# Substitutions in a minibinder against a P-II protein

The target is nitrogen regulatory protein P-II 1/P-II 2 from Streptacidiphilus.

Target sequence: MKLITAVLPASGFERVHEALRTLGIPGVTVTTVFARGVGPAHDEVYRGTRRRVELQPAVRLDLVTPDADAPDIVHVIAVAGVRGSIWVTPVERVVRIRTREWGETAL

Starting binder sequence: RRLRRKAVELIFSFGGDAGISKKLADKFMDIRDRKERGELSEEELEKAVDKLKDKVEDAFKKNKDVSPETVDLILEMIENNLLLWADGTFKQ

Modelled complex:
């Protein structure tokens, strides 16, 4: 089992989400985050003082998949999202709470 | 461990035209299958990949709805999957 995590600018998320739906990915967790390097830095006025802002709003997605599917999903996210970062982490166990299924059947 | 046909077809579909994209995805799959069966020398593989990349660039540059960045990512996926990376991992 692998955990695929991506952090994308918001502009790329809709196409990634639709692509994952087309692949039949059963579950995706989405989190709003701030990230450095996902958009241009800019200046803002804060209490009358100009400040450099480097953290930009972004979208993090997480999904768990069988090992055999992980390369496919990484490539789809990369092309669909255009910008962002993707990383893959091993997952020891997955359990579906309602059915108590384990491994790939829990997905 | 490997790009499935469905994922390959989806990636190439970002080039717009469904018929052309499917033909190019089929060529990608054919090259990968021949490589896996040991049917291509290193030189033959490089030539086949270059030819596929040229066809992709020629076909997808004509589509105004497709960004140059998307075309570049598809070309990188082809090279990384067939030449550089055994597991097909894609980097940004």
């Amino acid at each position: 089992m692998k955990l695929i995590t991506a952090v994308l600018p918001a502009s790329g998320f809709e196409r990634v989400h639709e692509a994952l739906r087309t692949l039949g990915i059963p579950g995706v967790t989405v989190t709003t985050v701030f990230a450095r390097g996902v958009g241009p830095a800019h200046d803002e006025v804060y209490r009358g003082t100009r400040r450099r802002v480097e953290l930009q709003p972004a979208v993090r997605l997480d999904l768990v998949t069988p090992d055999a599917d992980a390369p496919d999903i990484v490539h789809v996210i990369a092309v669909a999202g255009v910008r962002g970062s993707i990383w893959v982490t091993p997952v020891e166990r997955v359990v579906r709470i309602r059915t108590r299924e384990w491994g790939e059947t829990a997905l | 461990r490997r790009l499935r046909r469905k994922a390959v077809e989806l990636i190439f579909s970002f080039g717009g035209d469904a018929g052309i994209s499917k033909k190019l995805a089929d060529k990608f799959m054919d090259i990968r299958d021949r490589k896996e069966r040991g049917e291509l020398s290193e030189e033959e593989l490089e030539k086949a990949v270059d030819k596929l990349k040229d066809k992709v660039e020629d076909a997808f540059k004509k589509n105004k709805d497709v960004s140059p960045e998307t075309v570049d990512l598809i070309l990188e996926m082809i090279e990384n999957n067939l030449l550089l990376w055994a597991d097909g991992t894609f980097k940004q």

All structures and binding effects here are computed, not measured, and may be mistaken.

## 1. F14L

Binder F14, in helix 1, rests against target R15, V79 and A80. How does F14L affect the bound state?

The bound state is predicted to be destabilised. Leucine reaches the same residues, but probably fills the space between them less fully than the aromatic ring. The starting sequence remains the working design.

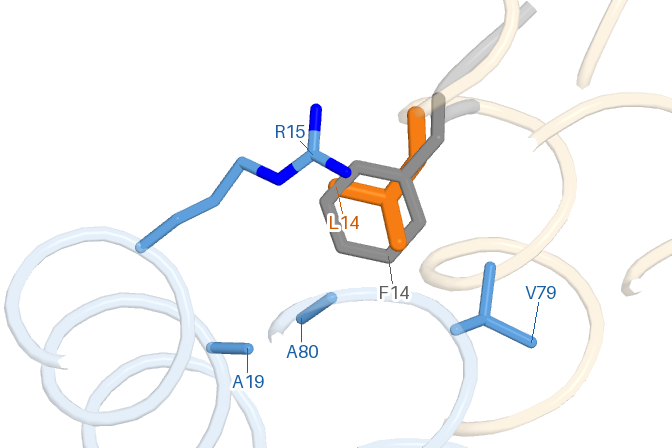
F14L, with the old side chain gray, the new one orange, and target R15, A19, V79 and A80 blue. Here and below, any dashes link polar atoms that lie close in one sampled model; only those that persist from model to model count as bonds in the text.

## 2. A7M+L10S

In helix 1, binder A7 touches target D72, and binder L10 meets target A19, T22 and L23. What does A7M+L10S mean for binding?

Predicted binding is greatly reduced, and the mutant cannot be placed reliably on the target. Methionine may crowd the interface, or serine may leave a hydrophobic patch uncovered. Neither is kept.

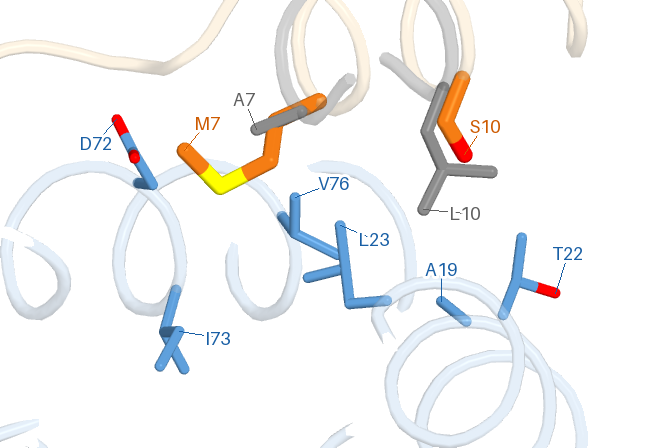
A7M+L10S laid onto the earlier pose, near target A19, T22, L23 and D72.

## 3. R4M+L10M

Binder R4 forms a salt bridge with target D72, while binder L10 covers target A19, T22 and L23. Would R4M+L10M make the complex more or less stable?

Less stable, by prediction, so both are dropped. The methionines keep those neighbours, and binder L3 and W85 reach target L23 and P71 respectively. The salt bridge disappears, a plausible cost, though L10M may contribute.

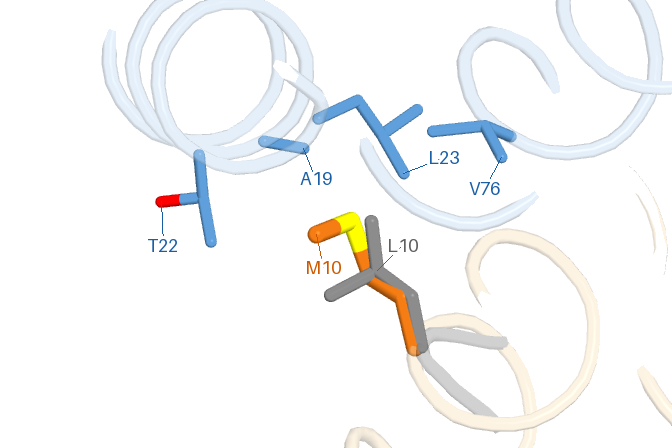
L10M beside target A19, T22, L23 and V76.

## 4. I74V+M77E

In helix 4, binder I74 grazes target V79, and binder M77 lies against target H75. Which way does binding move with I74V+M77E?

Predicted binding moves downward, and the working design stands. Binder V74 still grazes its partner, E77 hydrogen-bonds to target H75, and binder L3 meets target L23. Partly burying a charge may cost more than the bond returns.

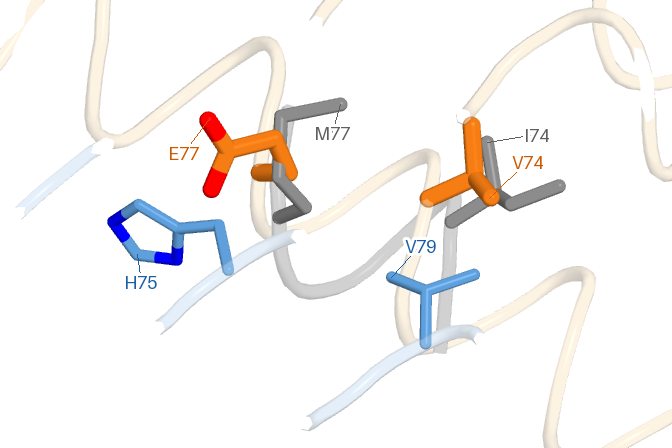
I74V+M77E with target H75 and V79.

## 5. L73G

Binder L73, in helix 4, contacts target V79 and V82. Would L73G be a choice to regret?

Not really: predicted binding is about unchanged, though glycine is not adopted. It only skims target V79, while binder N81 gains a hydrogen bond to target H75. Either leucine contributes little or that bond compensates.

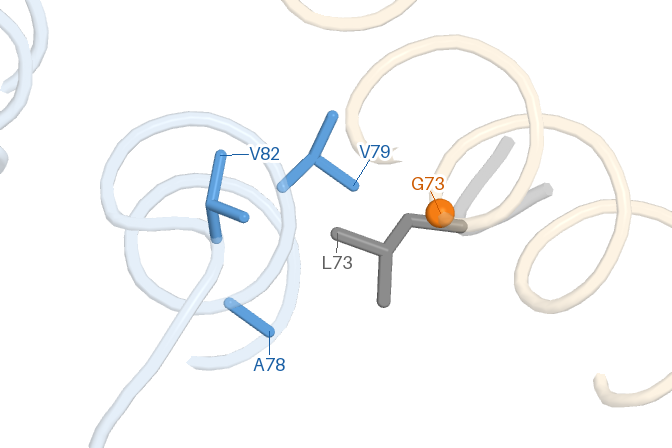
L73G near target A78, V79 and V82.

## 6. L3I+F90I

Binder L3 has no lasting target contact, and binder loop residue F90 brushes target V74 and H75. Does L3I+F90I bind better than the working design?

No, they are predicted to be on par, and neither substitution is kept. Binder I3 reaches target D69 and I73, while binder I90 loses touch, so a gain and a loss may cancel.

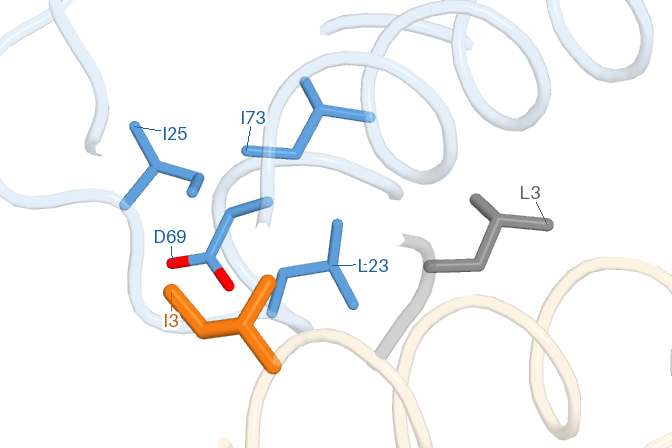
L3I near target L23, I25, D69 and I73, with the old binder laid onto the new pose.

## 7. M77F

Binder M77 leans on target H75. What is the impact of M77F on the bound state?

The modelled bound state is stabilised, and M77F enters the working design. The partner is still target H75, whose flat imidazole probably suits a rigid aromatic ring better than a flexible methionine or charged glutamate.

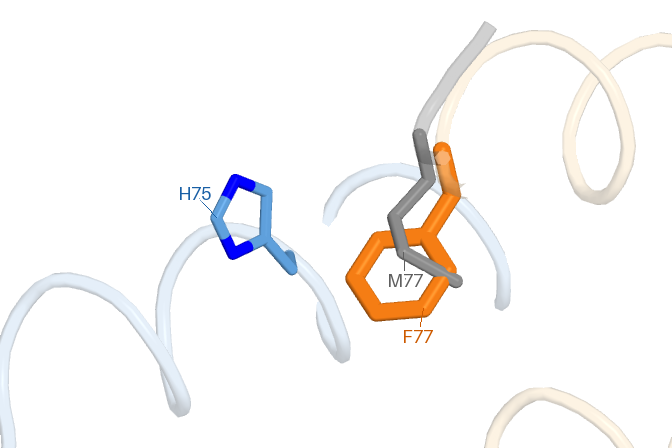
M77F beside target H75.

## 8. L3F+L73A

Binder L3 now touches target L23, D69 and I73, while binder L73 meets target V79 and V82. What is the binding consequence of L3F+L73A?

Predicted binding is enhanced, and both are carried forward. Binder F3 adds target D72, and binder A73 retains only target V79. Binder F77 and F90 gain contact with target V79 and V74 respectively. The new ring may fill its site better while alanine lets helix 4 settle, but their effects are not separated.

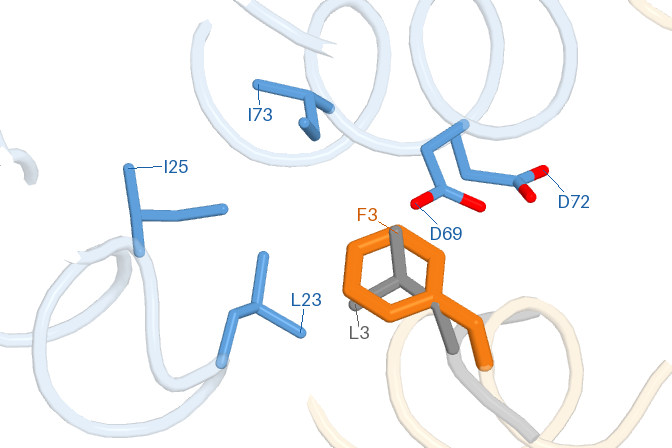
L3F among target L23, I25, D69, D72 and I73.

## 9. R4K+F14N

Binder R4 pairs with target D72, and binder F14 sits against target R15, V79 and A80. Is the complex more or less stable with R4K+F14N?

It is predicted to be far less stable, so the mutant is discarded. Lysine preserves the salt bridge, but asparagine touches only target V79. Binder T70 loses its hydrogen bond to target R15, and binder F77 leaves target V79. Given F14L, losing the ring is the likelier cause.

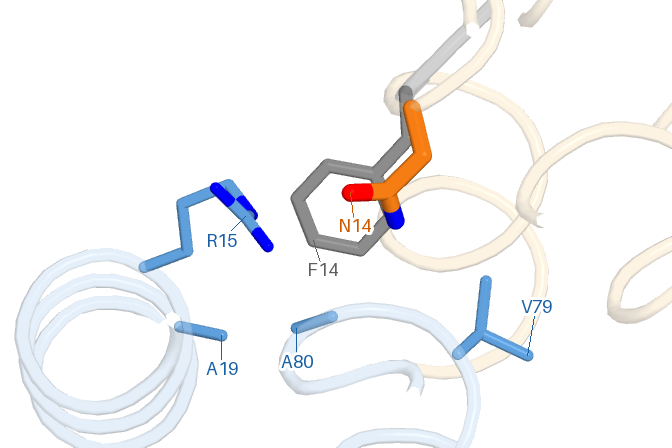
F14N with target R15, A19, V79 and A80.

## 10. E69P+I74L

Binder E69 lightly touches target V82 and R83, as binder I74 does target V79. In which direction does E69P+I74L shift binding?

Computed binding deteriorates, and neither is retained. Leucine sits more firmly against target V79, and proline grazes target V82. These contacts do not explain the loss; proline may disturb helix 4.

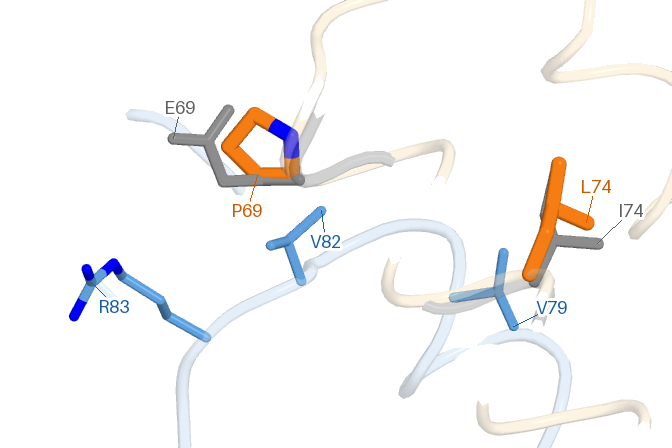
E69P+I74L near target V79, V82 and R83.

## 11. F3H+I11V

Binder F3 nestles among target L23, D69, D72 and I73, and binder I11 contacts target H75, V76 and V79. Would ordering F3H+I11V bring regret?

Probably: predicted binding is much worse, so the working design stays. Histidine leaves the hydrophobic site, hydrogen-bonding to target D72 and touching H75. Valine loses target H75, and binder F77 loses target V79. New contacts from binder A7 and the R4 backbone to target D72 apparently cannot replace the lost packing.

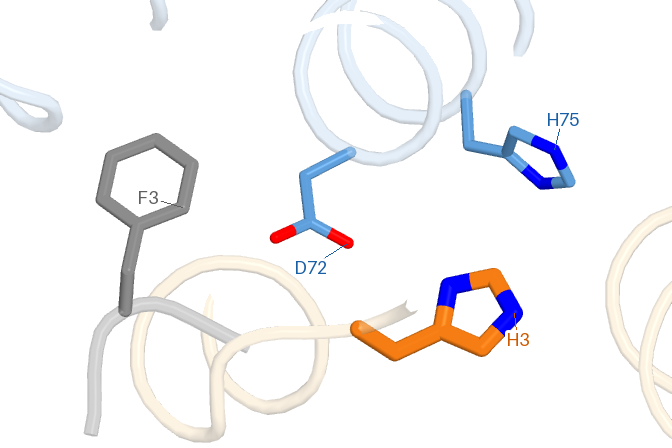
F3H near target D72 and H75, with the old binder laid onto the new pose.

## 12. A73L+F77T

Binder A73 meets target V79, and binder F77 spans target H75 and V79. Is A73L+F77T a better binder than the working design?

No, it is predicted to be poorer and is set aside. Leucine regains target V82, but threonine holds only target H75. Binder F3 adds target I25, and binder E69 forms a salt bridge with target R83. Losing the ring at 77 probably outweighs these gains.

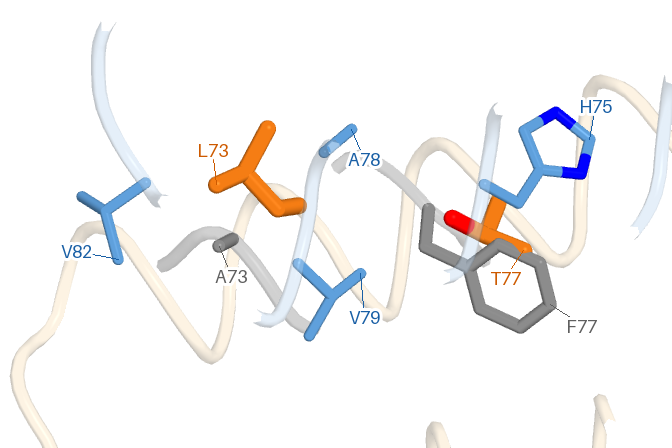
A73L+F77T with target H75, A78, V79 and V82.

## 13. R4I+E69D

Binder R4 makes its salt bridge with target D72, and binder E69 skims target V82 and R83. How does the bound state respond to R4I+E69D?

It is destabilised in the prediction, and both are dropped. Aspartate contacts target V82, while isoleucine touches target D72 without pairing with its charge. As with R4M, the missing salt bridge is a likely cause.

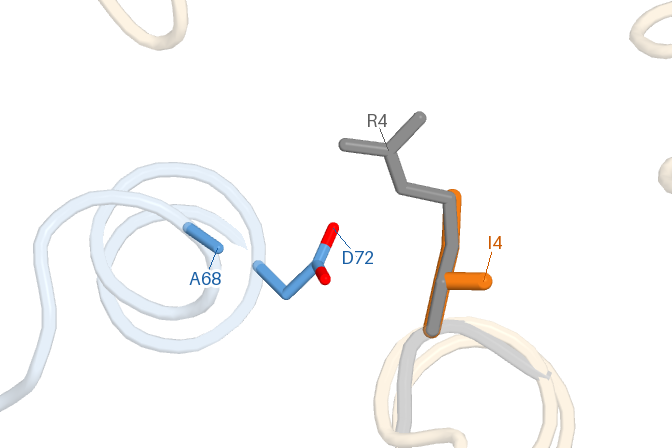
R4I beside target A68 and D72.

## 14. E69Y+T70Y

Binder E69 brushes target V82 and R83, and binder T70 hydrogen-bonds to target R15. What does E69Y+T70Y do to binding?

Predicted binding falls sharply, so neither is adopted. Both tyrosines contact target V82, and binder Y70 keeps the hydrogen bond. Binder F3 gains target I25, but binder F77 loses target V79. The added bulk may displace helix 4.

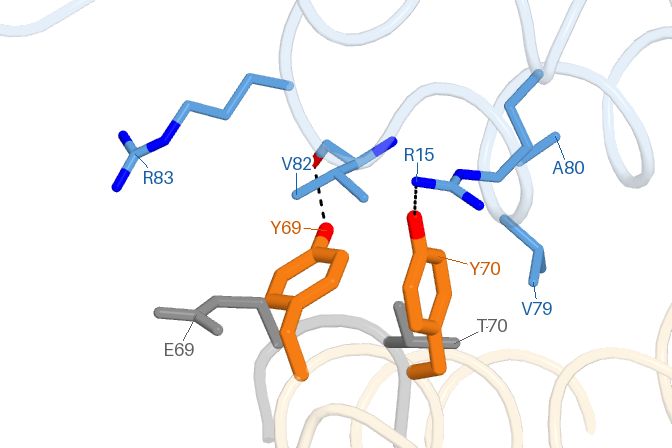
E69Y+T70Y near target R15, V79, V82 and R83.

## 15. I74V+N81A

Binder I74 grazes target V79, and binder N81 hydrogen-bonds to target H75. Does I74V+N81A leave the complex more or less stable?

More stable, by prediction, and both join the working design. Each new side chain only brushes the old partner, so contacts do not explain the gain. Alanine may favour the helix and avoid burying a polar amide, though valine could also contribute.

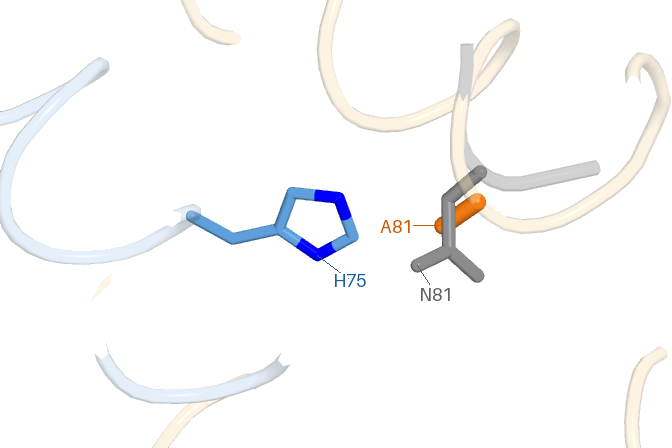
N81A beside target H75.

## 16. D33N+E76N

Binder D33 in helix 2 and E76 in helix 4 make no persistent target contact. Which way does D33N+E76N move binding?

Neither way, according to the prediction, and the working design is unchanged. Both asparagines stay off the interface, suggesting that these charges matter little to the target.

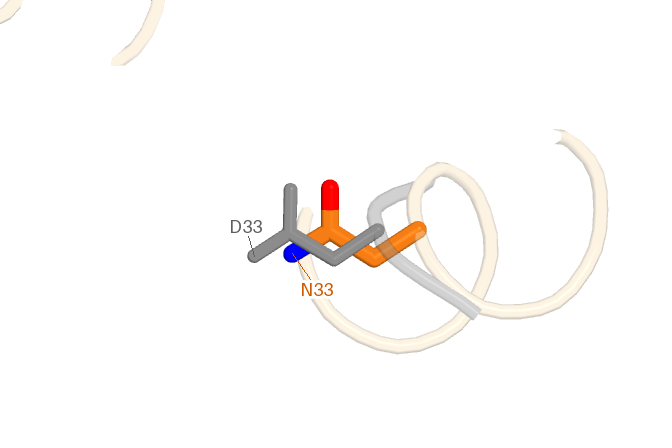
D33N, with no target residue close enough to draw.

## 17. L83V+K91L

Binder L83 in helix 4 and K91 in a loop lack regular target partners. Is there reason to regret L83V+K91L?

Not really: expected binding is about the same, and neither is carried forward. The new side chains do not engage the target, presumably leaving the interface much as it was.

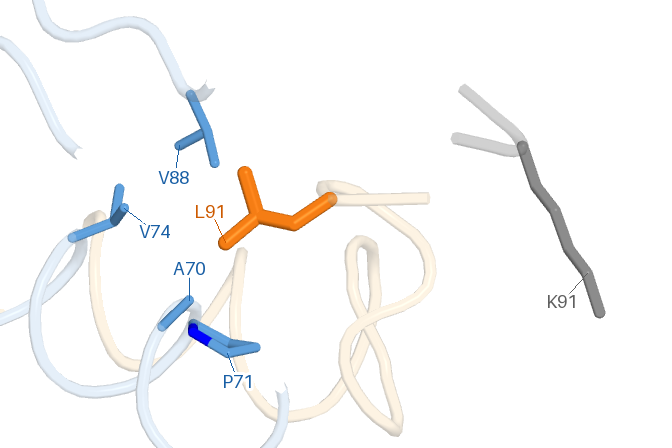
K91L near target A70, P71, V74 and V88, with the old binder laid onto the new pose.

## 18. A18P+E43A

Binder A18 in helix 2 and E43 in helix 3 lie outside the interface. Does A18P+E43A outperform the working design?

No, predicted binding is comparable, and the mutant is not kept. Neither new residue reaches the target, and proline appears tolerated here.

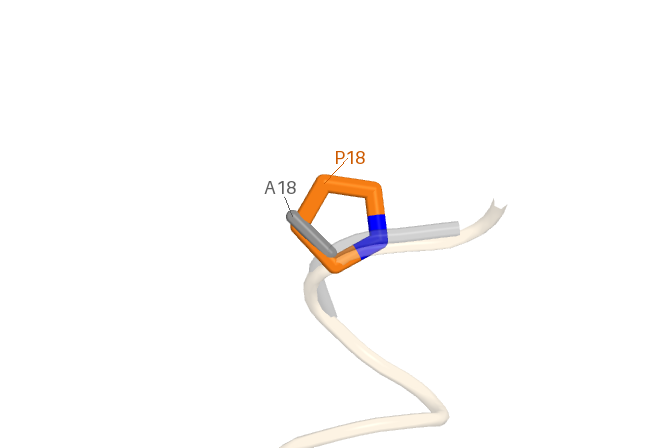
A18P, with no target residue near enough to show.

## 19. L84K

Binder L84, in helix 4, has no consistent target contact. How does L84K affect the bound state?

The modelled bound state is essentially unaltered, so leucine stays. Lysine also finds no target partner, and its charge probably remains in solvent.

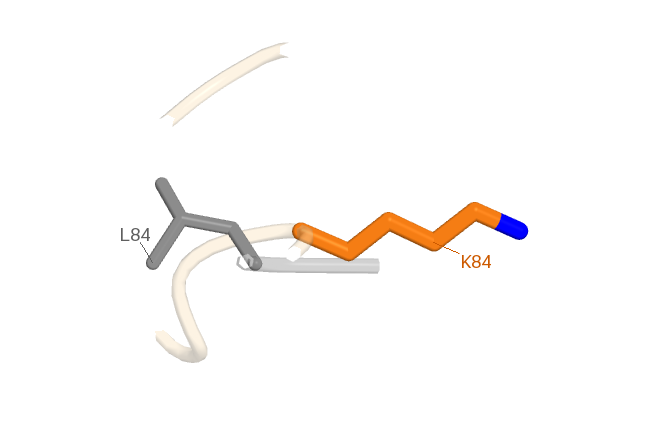
L84K, with no target residue within drawing range.

## What this target wants

The best design carries L3F+L73A+I74V+M77F+N81A and is predicted to bind far better than the start.

Final sequence: RRFRRKAVELIFSFGGDAGISKKLADKFMDIRDRKERGELSEEELEKAVDKLKDKVEDAFKKNKDVSPETVDAVLEFIENALLLWADGTFKQ

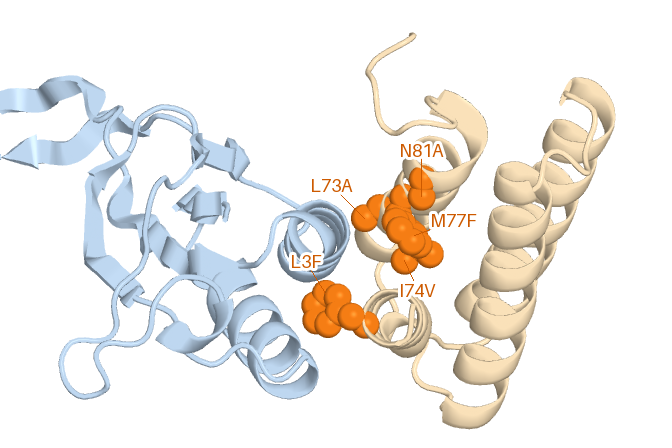
The final complex, with the target pale blue, the binder pale orange and the substituted side chains as orange spheres.

The predictions favour a largely hydrophobic face on binder helices 1 and 4. Phenylalanine suits binder position 3 against target L23, I25 and I73, position 14 against target R15, V79 and A80, and position 77 against target H75 and V79. Single substitutions support the last two; the evidence for position 3 comes from pairs. Aliphatic binder L10 covers target A19, T22 and L23, and binder I11 covers target H75, V76 and V79.

Around this core, the favoured design keeps a salt bridge from binder R4 to target D72, and hydrogen bonds from binder K6 to the target T22 backbone and from binder T70 to target R15. Small side chains suffice at binder positions 73, 74 and 81, and changes away from the interface make little predicted difference.

The predictions disfavour mutants that make the core smaller or polar, remove the positive charge at binder position 4, or put proline at 69 or tyrosines at 69 and 70, although most of these changes are tested only in pairs. An added hydrogen bond is no assurance of better predicted binding, especially when it replaces hydrophobic packing.